# Shaping a minibinder against an acyl-CoA thioesterase

The starting design is a helical minibinder of 92 residues that lays its first helix along the target, an acyl-CoA thioesterase. Every structure and binding effect here comes from computation rather than measurement.

Target sequence: MYPFLRLAKTIFQSNKKPAISYTQQDEIEFRCHPWDIDMFMEMNNGRILTLYDLGRTALSVKCGLMRTLKQNRWGLVVAGSSVRYRKRVRMFDKITMKTQCVATDDKWFYLEQSMWVKGHPCSSVLIRAGVTSKNGVVPPEQVIDAAGEKPMTSDIPMWVQEWIDSEQHRPWPPTAYQSADDSQVQVSEQ

Starting binder: MSEEDKQNLLEILRDDLHTARVLLAQVTIDLSMADNPDYQALVDIYFIGGDPEEDLEYFLMLFGEFGVDDPRAHFQDTIANLERQIALVEAQ

This is the structural model for those sequences.
């Protein structure tokens, strides 16, 4: 079940906080609930990704993006992610979640997020996110301008650029789409 | 269940109950005061803020996106369920 109450609480708490820039690192805190736990007594991998929504929501409220989306009838989408799981999160753990936009390109925002328990990192994710309108993806430059923010001036971090490059080589449609004839299965190499 | 686990669970359920009650109050205020030009101050406490008509529209759109067609009834049911769960845990 999507954590609607925790999402609403995140919006409320973020709306009470001082405004920040989308390029600053935001933090939120919450607990691992019993219903976040899988059969191995640790937070489920899918639940981890679902809870990362809370961090992006908090940042979007604090940086004025949420208001900007409403005013323009724009939506948010996640176009891709790369997640690293290193340490389990257990029932009742106090989680600090960090969120920061680390790069933009002509279509997407790239956000780095992480979960921390007792000062130790448990997971991290790179999120490729976009703003959408009825006409398709809204370029980040237009979104940033509409929000009254300043464009990023820093170079894209090397590890983010390498991920972007590798994703261009990942086939779409997926190779199983072509597997009706096994002898003709091809992987997009470009 | 250990006493520590019981108290941790109660803390979480009571926090969720508080959040659900705040949401019910917001929905009740917005729906009952949609025509009232002075309700914006209450909306600003609980929502992103701005224009009252835009905030009410955004509120209804957000709940519709999560499949909540009757927000007042939804949060009343949520509260009742949380109160029942808390009572069951307290009785352990």
């Amino acid at each position: 079940m999507y954590p609607f109450l925790r999402l609403a609480k995140t919006i409320f708490q973020s709306n009470k906080k001082p405004a920040i820039s989308y390029t600053q690192q935001d933090e939120i805190e919450f607990r691992c609930h019993p219903w976040d736990i899988d059969m191995f007594m640790e937070m489920n991998n899918g639940r981890i990704l679902t809870l990362y929504d809370l961090g992006r929501t908090a940042l979007s409220v604090k940086c004025g993006l949420m208001r900007t989306l409403k005013q323009n009838r724009w939506g948010l989408v996640v176009a891709g992610s790369s997640v690293r799981y290193r340490k389990r999160v257990r029932m009742f753990d106090k989680i600090t979640m960090k969120t920061q936009c680390v790069a933009t390109d002509d279509k997407w925002f790239y956000l780095e997020q992480s979960m921390w328990v007792k000062g130790h990192p448990c997971s991290s994710v790179l999120i490729r996110a976009g703003v959408t309108s009825k006409n398709g993806v809204v370029p980040p430059e237009q979104v940033i301008d509409a929000a009254g923010e300043k464009p990023m001036t820093s170079d894209i971090p090397m590890w983010v650029q390498e991920w972007i490059d590798s994703e261009q080589h990942r086939p779409w449609p997926p190779t199983a789409y072509q597997s009706a004839d096994d002898s003709q299965v091809q992987v997009s190499e470009q | 269940m250990s006493e520590e686990d019981k108290q941790n669970l109660l803390e979480i359920l009571r926090d969720d109950l508080h959040t659900a009650r705040v949401l019910l109050a917001q929905v009740t205020i917005d729906l009952s005061m949609a025509d009232n030009p002075d309700y914006q101050a209450l909306v600003d406490i609980y929502f992103i803020g701005g224009d009252p008509e835009e905030d009410l529209e955004y509120f209804l759109m957000l709940f519709g996106e999560f499949g909540v067609d009757d927000p007042r009834a939804h949060f009343q049911d949520t509260i009742a369920n949380l109160e029942r769960q808390i009572a069951l845990v307290e009785a352990q």

On that helix, Leu9, Ile12 and Leu13 cover a patch formed by the target's Pro34, Trp35 and Phe92, while Glu11 and Asp15 form salt bridges with the target's Arg31 and Lys9. Elsewhere, the binder's Phe63, Phe66 and Phe75 gather around the target's Phe4, and its Tyr58 rests on the target's Met66 and Lys70.

All edits are to the binder. Each design is built on, and compared with, the running best.

## Design 1

Would alanine 20 to threonine, with phenylalanine 75 to methionine, strengthen the binder's grip? No, the predicted grip weakens.

Thr20, like alanine, only grazes the target's Leu5, and the binder's Thr19 loses hold of that leucine. Met75 gives up the aromatic contact with the target's Phe4. Either edit could be responsible.

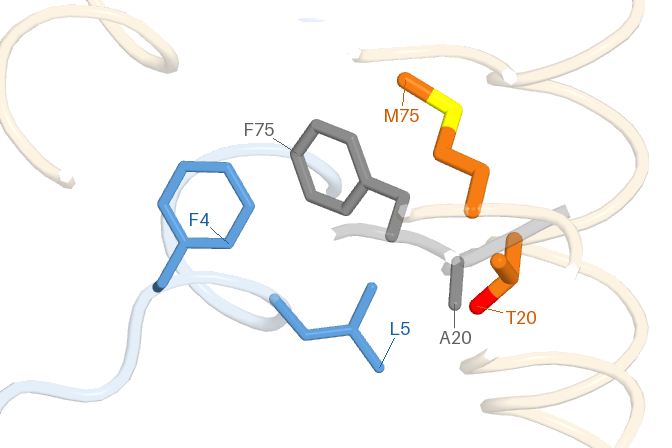
Alanine 20 to threonine and phenylalanine 75 to methionine near the target's Phe4 and Leu5, with old side chains gray, new ones orange and target residues blue. Dashes in these pictures mark polar contacts in a single prediction; only those that persist from model to model count as bonds in the text.

## Design 2

Is a colleague right that alanine 20 to glutamate, with tyrosine 58 to arginine, makes binding poorer? Yes, predicted binding is far poorer.

The model cannot place this binder reliably, so there are no new contacts to read. Glutamate brings charge near the target's nonpolar Leu5, and arginine replaces a ring beside the target's positive Lys70. Both are plausible liabilities.

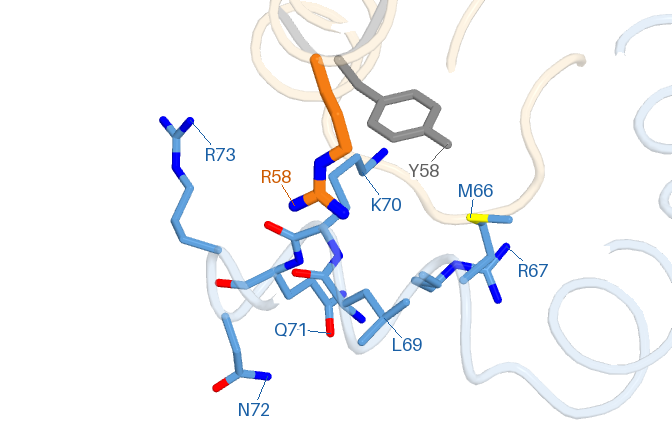
Tyrosine 58 to arginine, overlaid on the earlier pose near the target's Met66, Lys70 and Arg73.

## Design 3

Any binding penalty from alanine 20 to isoleucine? Yes, a penalty is predicted.

Ile20 reaches the target's Leu5, which alanine only brushes, but the binder's Thr19 again loses that contact. A branched side chain here may displace its neighbor instead of adding to the interface.

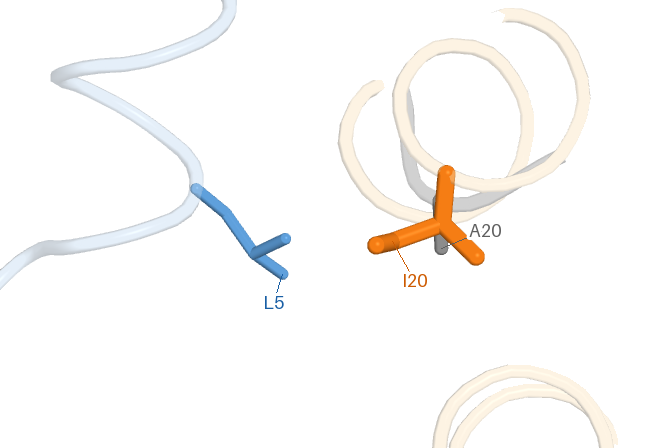
Alanine 20 to isoleucine beside the target's Leu5.

## Design 4

How do glutamate 11 to lysine and tyrosine 58 to lysine affect recognition of the target? Predicted recognition suffers.

Lys11 cannot keep glutamate's salt bridge to the target's Arg31, and the binder's Asp15 loses its bridge too. Lys58 keeps the target's Met66, leaves Lys70, and reaches Ile11 and Asn15, hydrogen bonding to the latter. These gains apparently fall short of the losses.

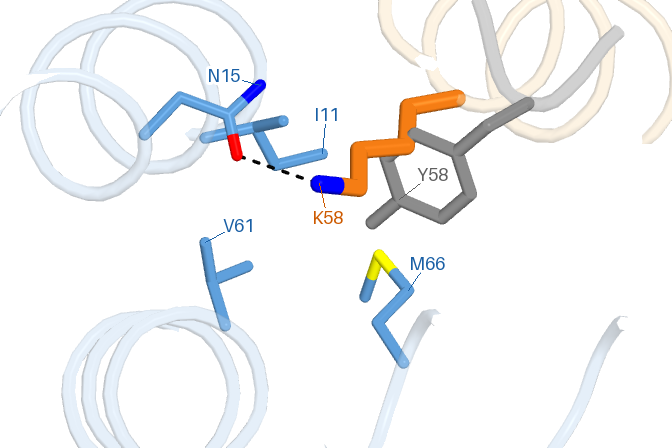
Tyrosine 58 to lysine near the target's Ile11, Asn15 and Met66, with the old binder overlaid on the new pose.

## Design 5

Would asparagine 8 to isoleucine tighten the grip? No, predicted binding stays roughly where it was.

Asn8 hydrogen bonds to the target's Arg31 and touches Phe92. Isoleucine forfeits the bond but lies against both residues, so nonpolar contact seems an even trade. The edit is not kept.

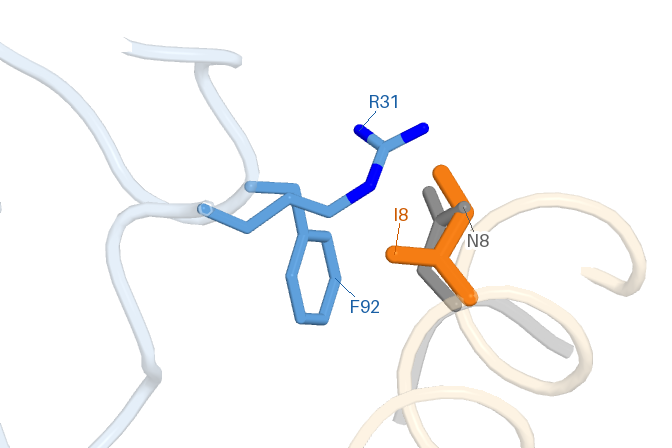
Asparagine 8 to isoleucine beside the target's Arg31 and Phe92.

## Design 6

Is it true that isoleucine 12 to asparagine, with isoleucine 48 to tyrosine, weakens binding? Yes, the predicted loss is large.

No dependable pose emerges. Ile12 nestles among the target's Arg31, His33, Trp35 and Phe92, a ring-rich site that probably suits polar asparagine badly. But the loop residue Ile48, against the target's Met66 and Arg67, also changes and may share the blame.

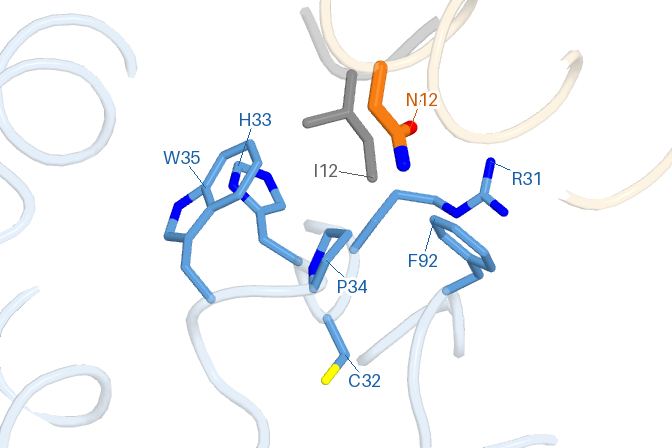
Isoleucine 12 to asparagine, overlaid on the earlier pose near the target's His33, Trp35 and Phe92.

## Design 7

Is there a cost to glutamate 11 to tyrosine together with phenylalanine 47 to tyrosine? Yes, modelled binding weakens.

Tyr11 leans on the target's Arg31 but has no charge to pair with it. Loop position 47 loses its backbone hydrogen bond to the target's Asn15 and finds no lasting replacement. The two effects cannot be separated.

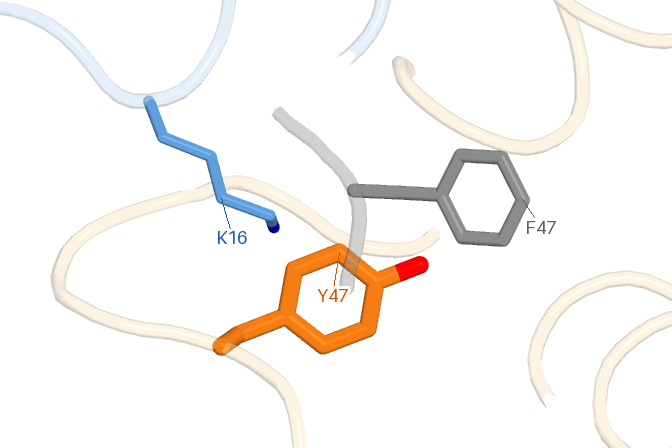
Phenylalanine 47 to tyrosine near the target's Lys16, with the old binder overlaid on the new pose.

## Design 8

What does aspartate 15 to tyrosine do to recognition? It is predicted to suffer.

Tyrosine still touches the target's Lys9 and hydrogen bonds to it, but the salt bridge is gone. Since this edit stands alone, it suggests that the lysine prefers a negative partner.

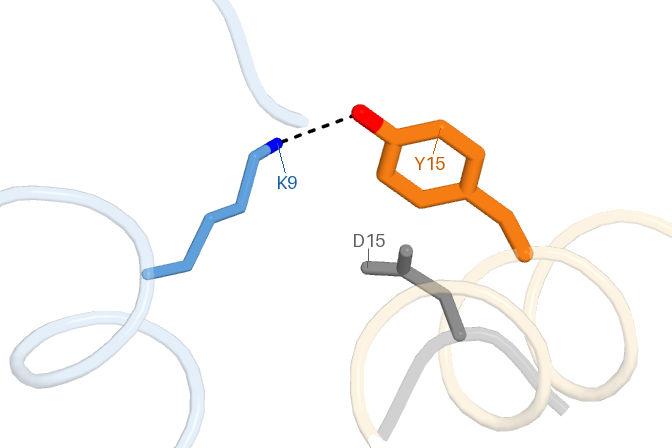
Aspartate 15 to tyrosine beside the target's Lys9.

## Design 9

Would alanine 20 to lysine, with tyrosine 58 to tryptophan, improve the hold? No, the predicted hold is much weaker.

The binder's placement becomes uncertain. Lysine puts a long, charged chain near the target's Leu5, and tryptophan needs more room by the target's Met66 and Lys70. Crowding at either site is possible.

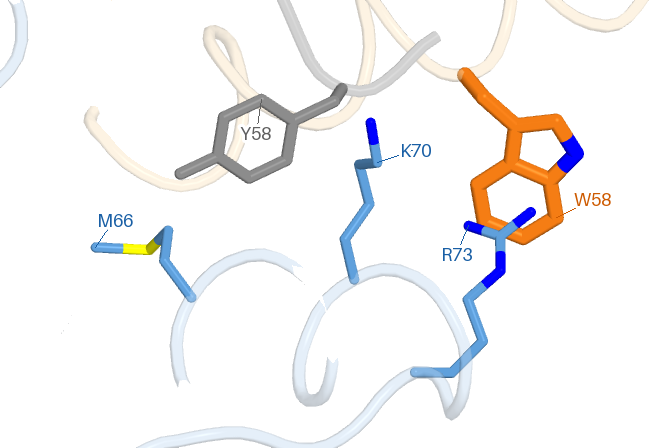
Tyrosine 58 to tryptophan, overlaid on the earlier pose near the target's Met66, Lys70 and Arg73.

## Design 10

A colleague expects leucine 9 to lysine to bind more poorly; do the predictions agree? Yes, and by a wide margin.

Leu9 sits against the target's Pro34 and Phe92, and with lysine there the model settles on no trustworthy pose. The likely reason is the cost of shielding a charge from water against two nonpolar rings.

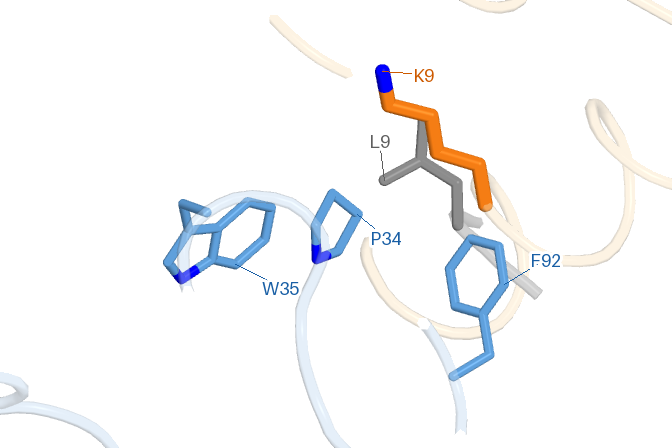
Leucine 9 to lysine, overlaid on the earlier pose near the target's Pro34, Trp35 and Phe92.

## Design 11

Any penalty from histidine 18 to asparagine? None; it is a predicted bonus, and this design becomes the running best.

Neither side chain makes lasting contact with the target, so the effect seems indirect. The binder shifts: its Ala20 settles on the target's Leu5, and its Asp38 meets the target's Phe12 and forms a salt bridge with Lys16. The bridge from the binder's Glu11 to the target's Arg31 is lost, so it appears dispensable in this pose.

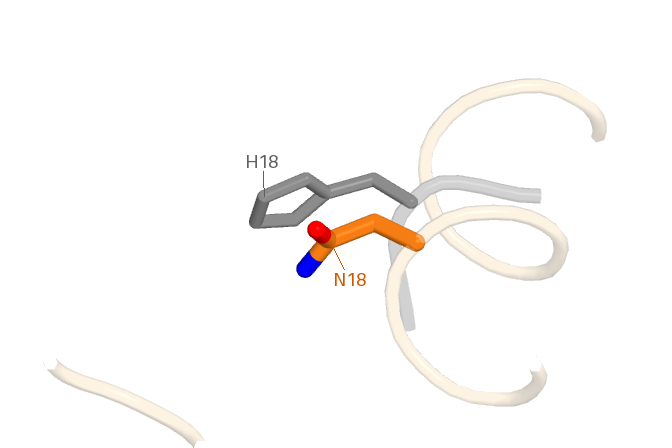
Histidine 18 to asparagine, with no target residue near enough to draw.

## Design 12

How does leucine 9 to tyrosine affect recognition? Predicted recognition looks essentially the same.

Tyrosine covers the target's Pro34 and Phe92 as leucine does, and the binder's Glu11 regains its salt bridge without evident benefit. Taken with the lysine result, this suggests the site accepts aliphatic or aromatic bulk but resists positive charge. Leucine stays.

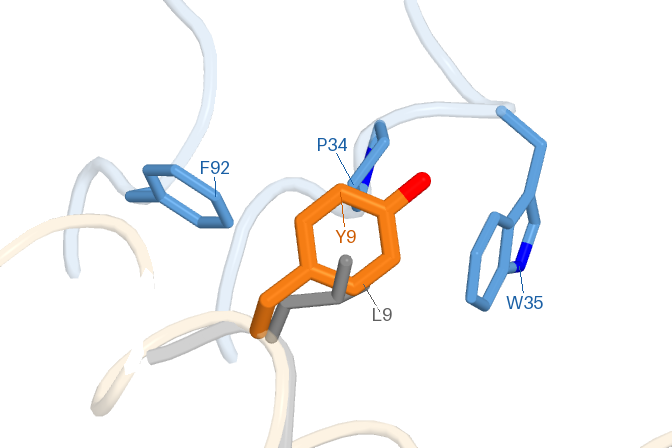
Leucine 9 to tyrosine near the target's Pro34, Trp35 and Phe92.

## Design 13

Would proline 37 to serine strengthen the grip? No, the modelled grip loosens.

Pro37, in the second helix, only skims the target's Lys16, and serine has no stable contact. The pose moves, gaining polar links to the target's Arg31 and Arg67, while the binder's Ala20 and Asp38 slip off the target's Leu5 and Phe12. Proline's rigidity may help maintain that packing.

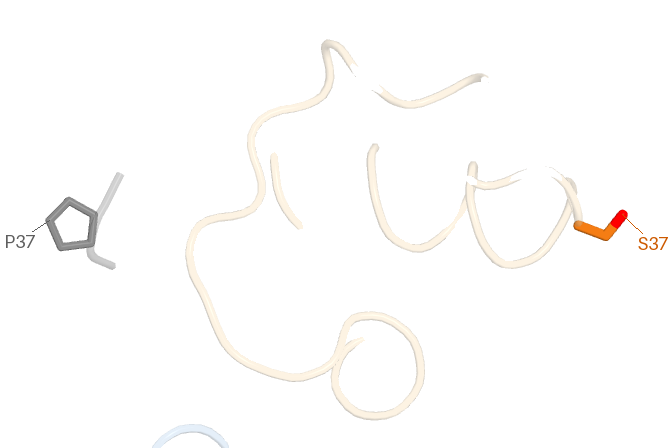
Proline 37 to serine, with the old binder overlaid on the new pose and no target residue in range.

## Design 14

Is it true that tyrosine 46 to phenylalanine, with methionine 61 to arginine, binds more poorly? No, it is predicted to bind far more strongly, and it becomes the running best.

Position 46 trades a backbone hydrogen bond with the target's Lys70 for packing against Met66, whose nonpolar side chain should suit a ring without a hydroxyl. The binder's Ile48 and His74 gain contacts with the target's Arg67 and Met1, respectively. Arg61, replacing a methionine with no regular contact, lies near the target's like-charged Arg73, which hardly explains a gain. Neither edit is tested alone, so neither can claim the credit.

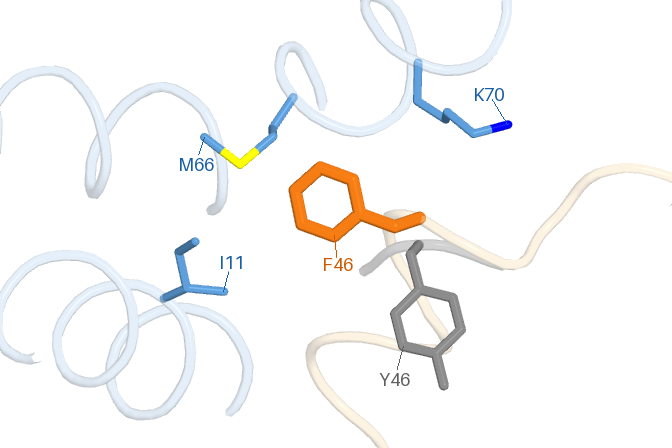
Tyrosine 46 to phenylalanine near the target's Ile11, Met66 and Lys70.

## Design 15

Any penalty from aspartate 38 to glutamine plus tyrosine 58 to tryptophan? Yes, a large one is predicted.

Neutral Gln38 loses both the salt bridge to the target's Lys16 and the contact with Phe12. Position 58 moves from the target's Lys70 and Arg73 to Met66 and Lys70. As the pose shifts, the binder's Thr19 and Ala41 also leave the target's Phe12. Uncovering that ring may be costly, whichever edit causes it.

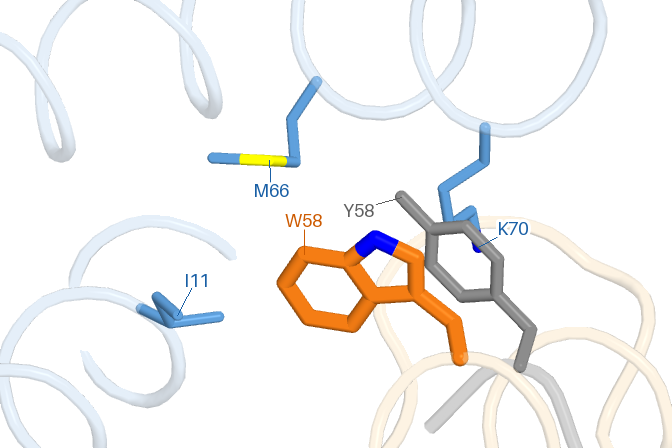
Tyrosine 58 to tryptophan near the target's Ile11, Met66 and Lys70, with the old binder overlaid on the new pose.

## Design 16

What effect does histidine 74 to tyrosine have on recognition? Predicted recognition suffers greatly.

His74, in the fourth helix, touches the target's Met1, whereas the larger tyrosine lies against Phe4. The binder shifts, gaining contacts with the target's Arg31 but losing packing from its Asp15, Thr19 and Ala20 onto the target's Lys9, Phe12 and Leu5. The bigger ring may lever the first helix out of position.

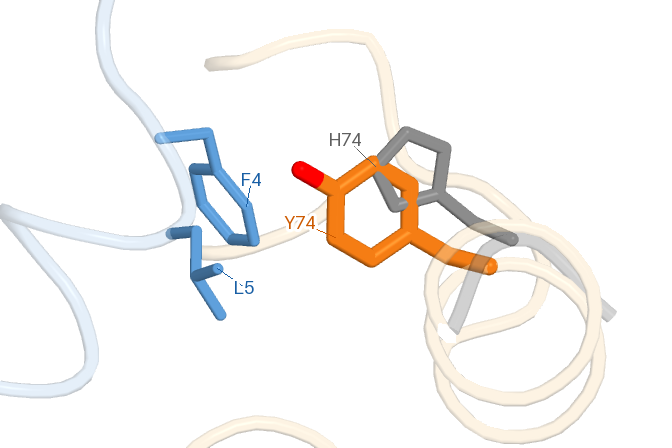
Histidine 74 to tyrosine near the target's Phe4 and Leu5, with the old binder overlaid on the new pose.

## What this target wants

Design 14 is the best overall, carrying histidine 18 to asparagine, tyrosine 46 to phenylalanine and methionine 61 to arginine. Its interface is modelled with confidence, and its predicted binding is far stronger than the starting design's.

Final binder: MSEEDKQNLLEILRDDLNTARVLLAQVTIDLSMADNPDYQALVDIFFIGGDPEEDLEYFLRLFGEFGVDDPRAHFQDTIANLERQIALVEAQ

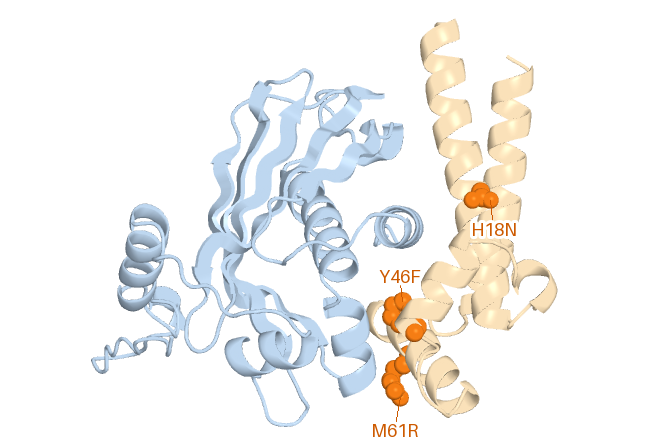
The final complex, with the target pale blue, the binder pale orange and side chains that differ from the start as orange spheres.

The predictions favor nonpolar cover for the target's exposed hydrophobic residues. The binder's Leu9, Ile12 and Leu13 cover the patch of Pro34, Trp35 and Phe92, with tyrosine also tolerated at position 9. Binder residues Thr19, Val22, Ala41 and Leu42 surround the target's Phe12. Ile45 and Phe46 meet the target's Met66, and Phe63, Phe66 and Val68 meet its Phe4. Many of these positions are never edited, so their importance is inferred from the pose.

They also favor acidic partners for the target's lysines, most clearly the binder's Asp15 for Lys9 and probably Asp38 for Lys16. Extra links to the target's Arg31 appear less valuable than packing on its Leu5 and Phe12.

Finally, the predictions favor keeping binder position 20 small and retaining Asn18, Pro37 and His74. Tyr58 is worth keeping too, although it is only ever replaced alongside another edit. The things to avoid are lysine at position 9, loss of the charge at 15, and extra bulk at 20 or 74.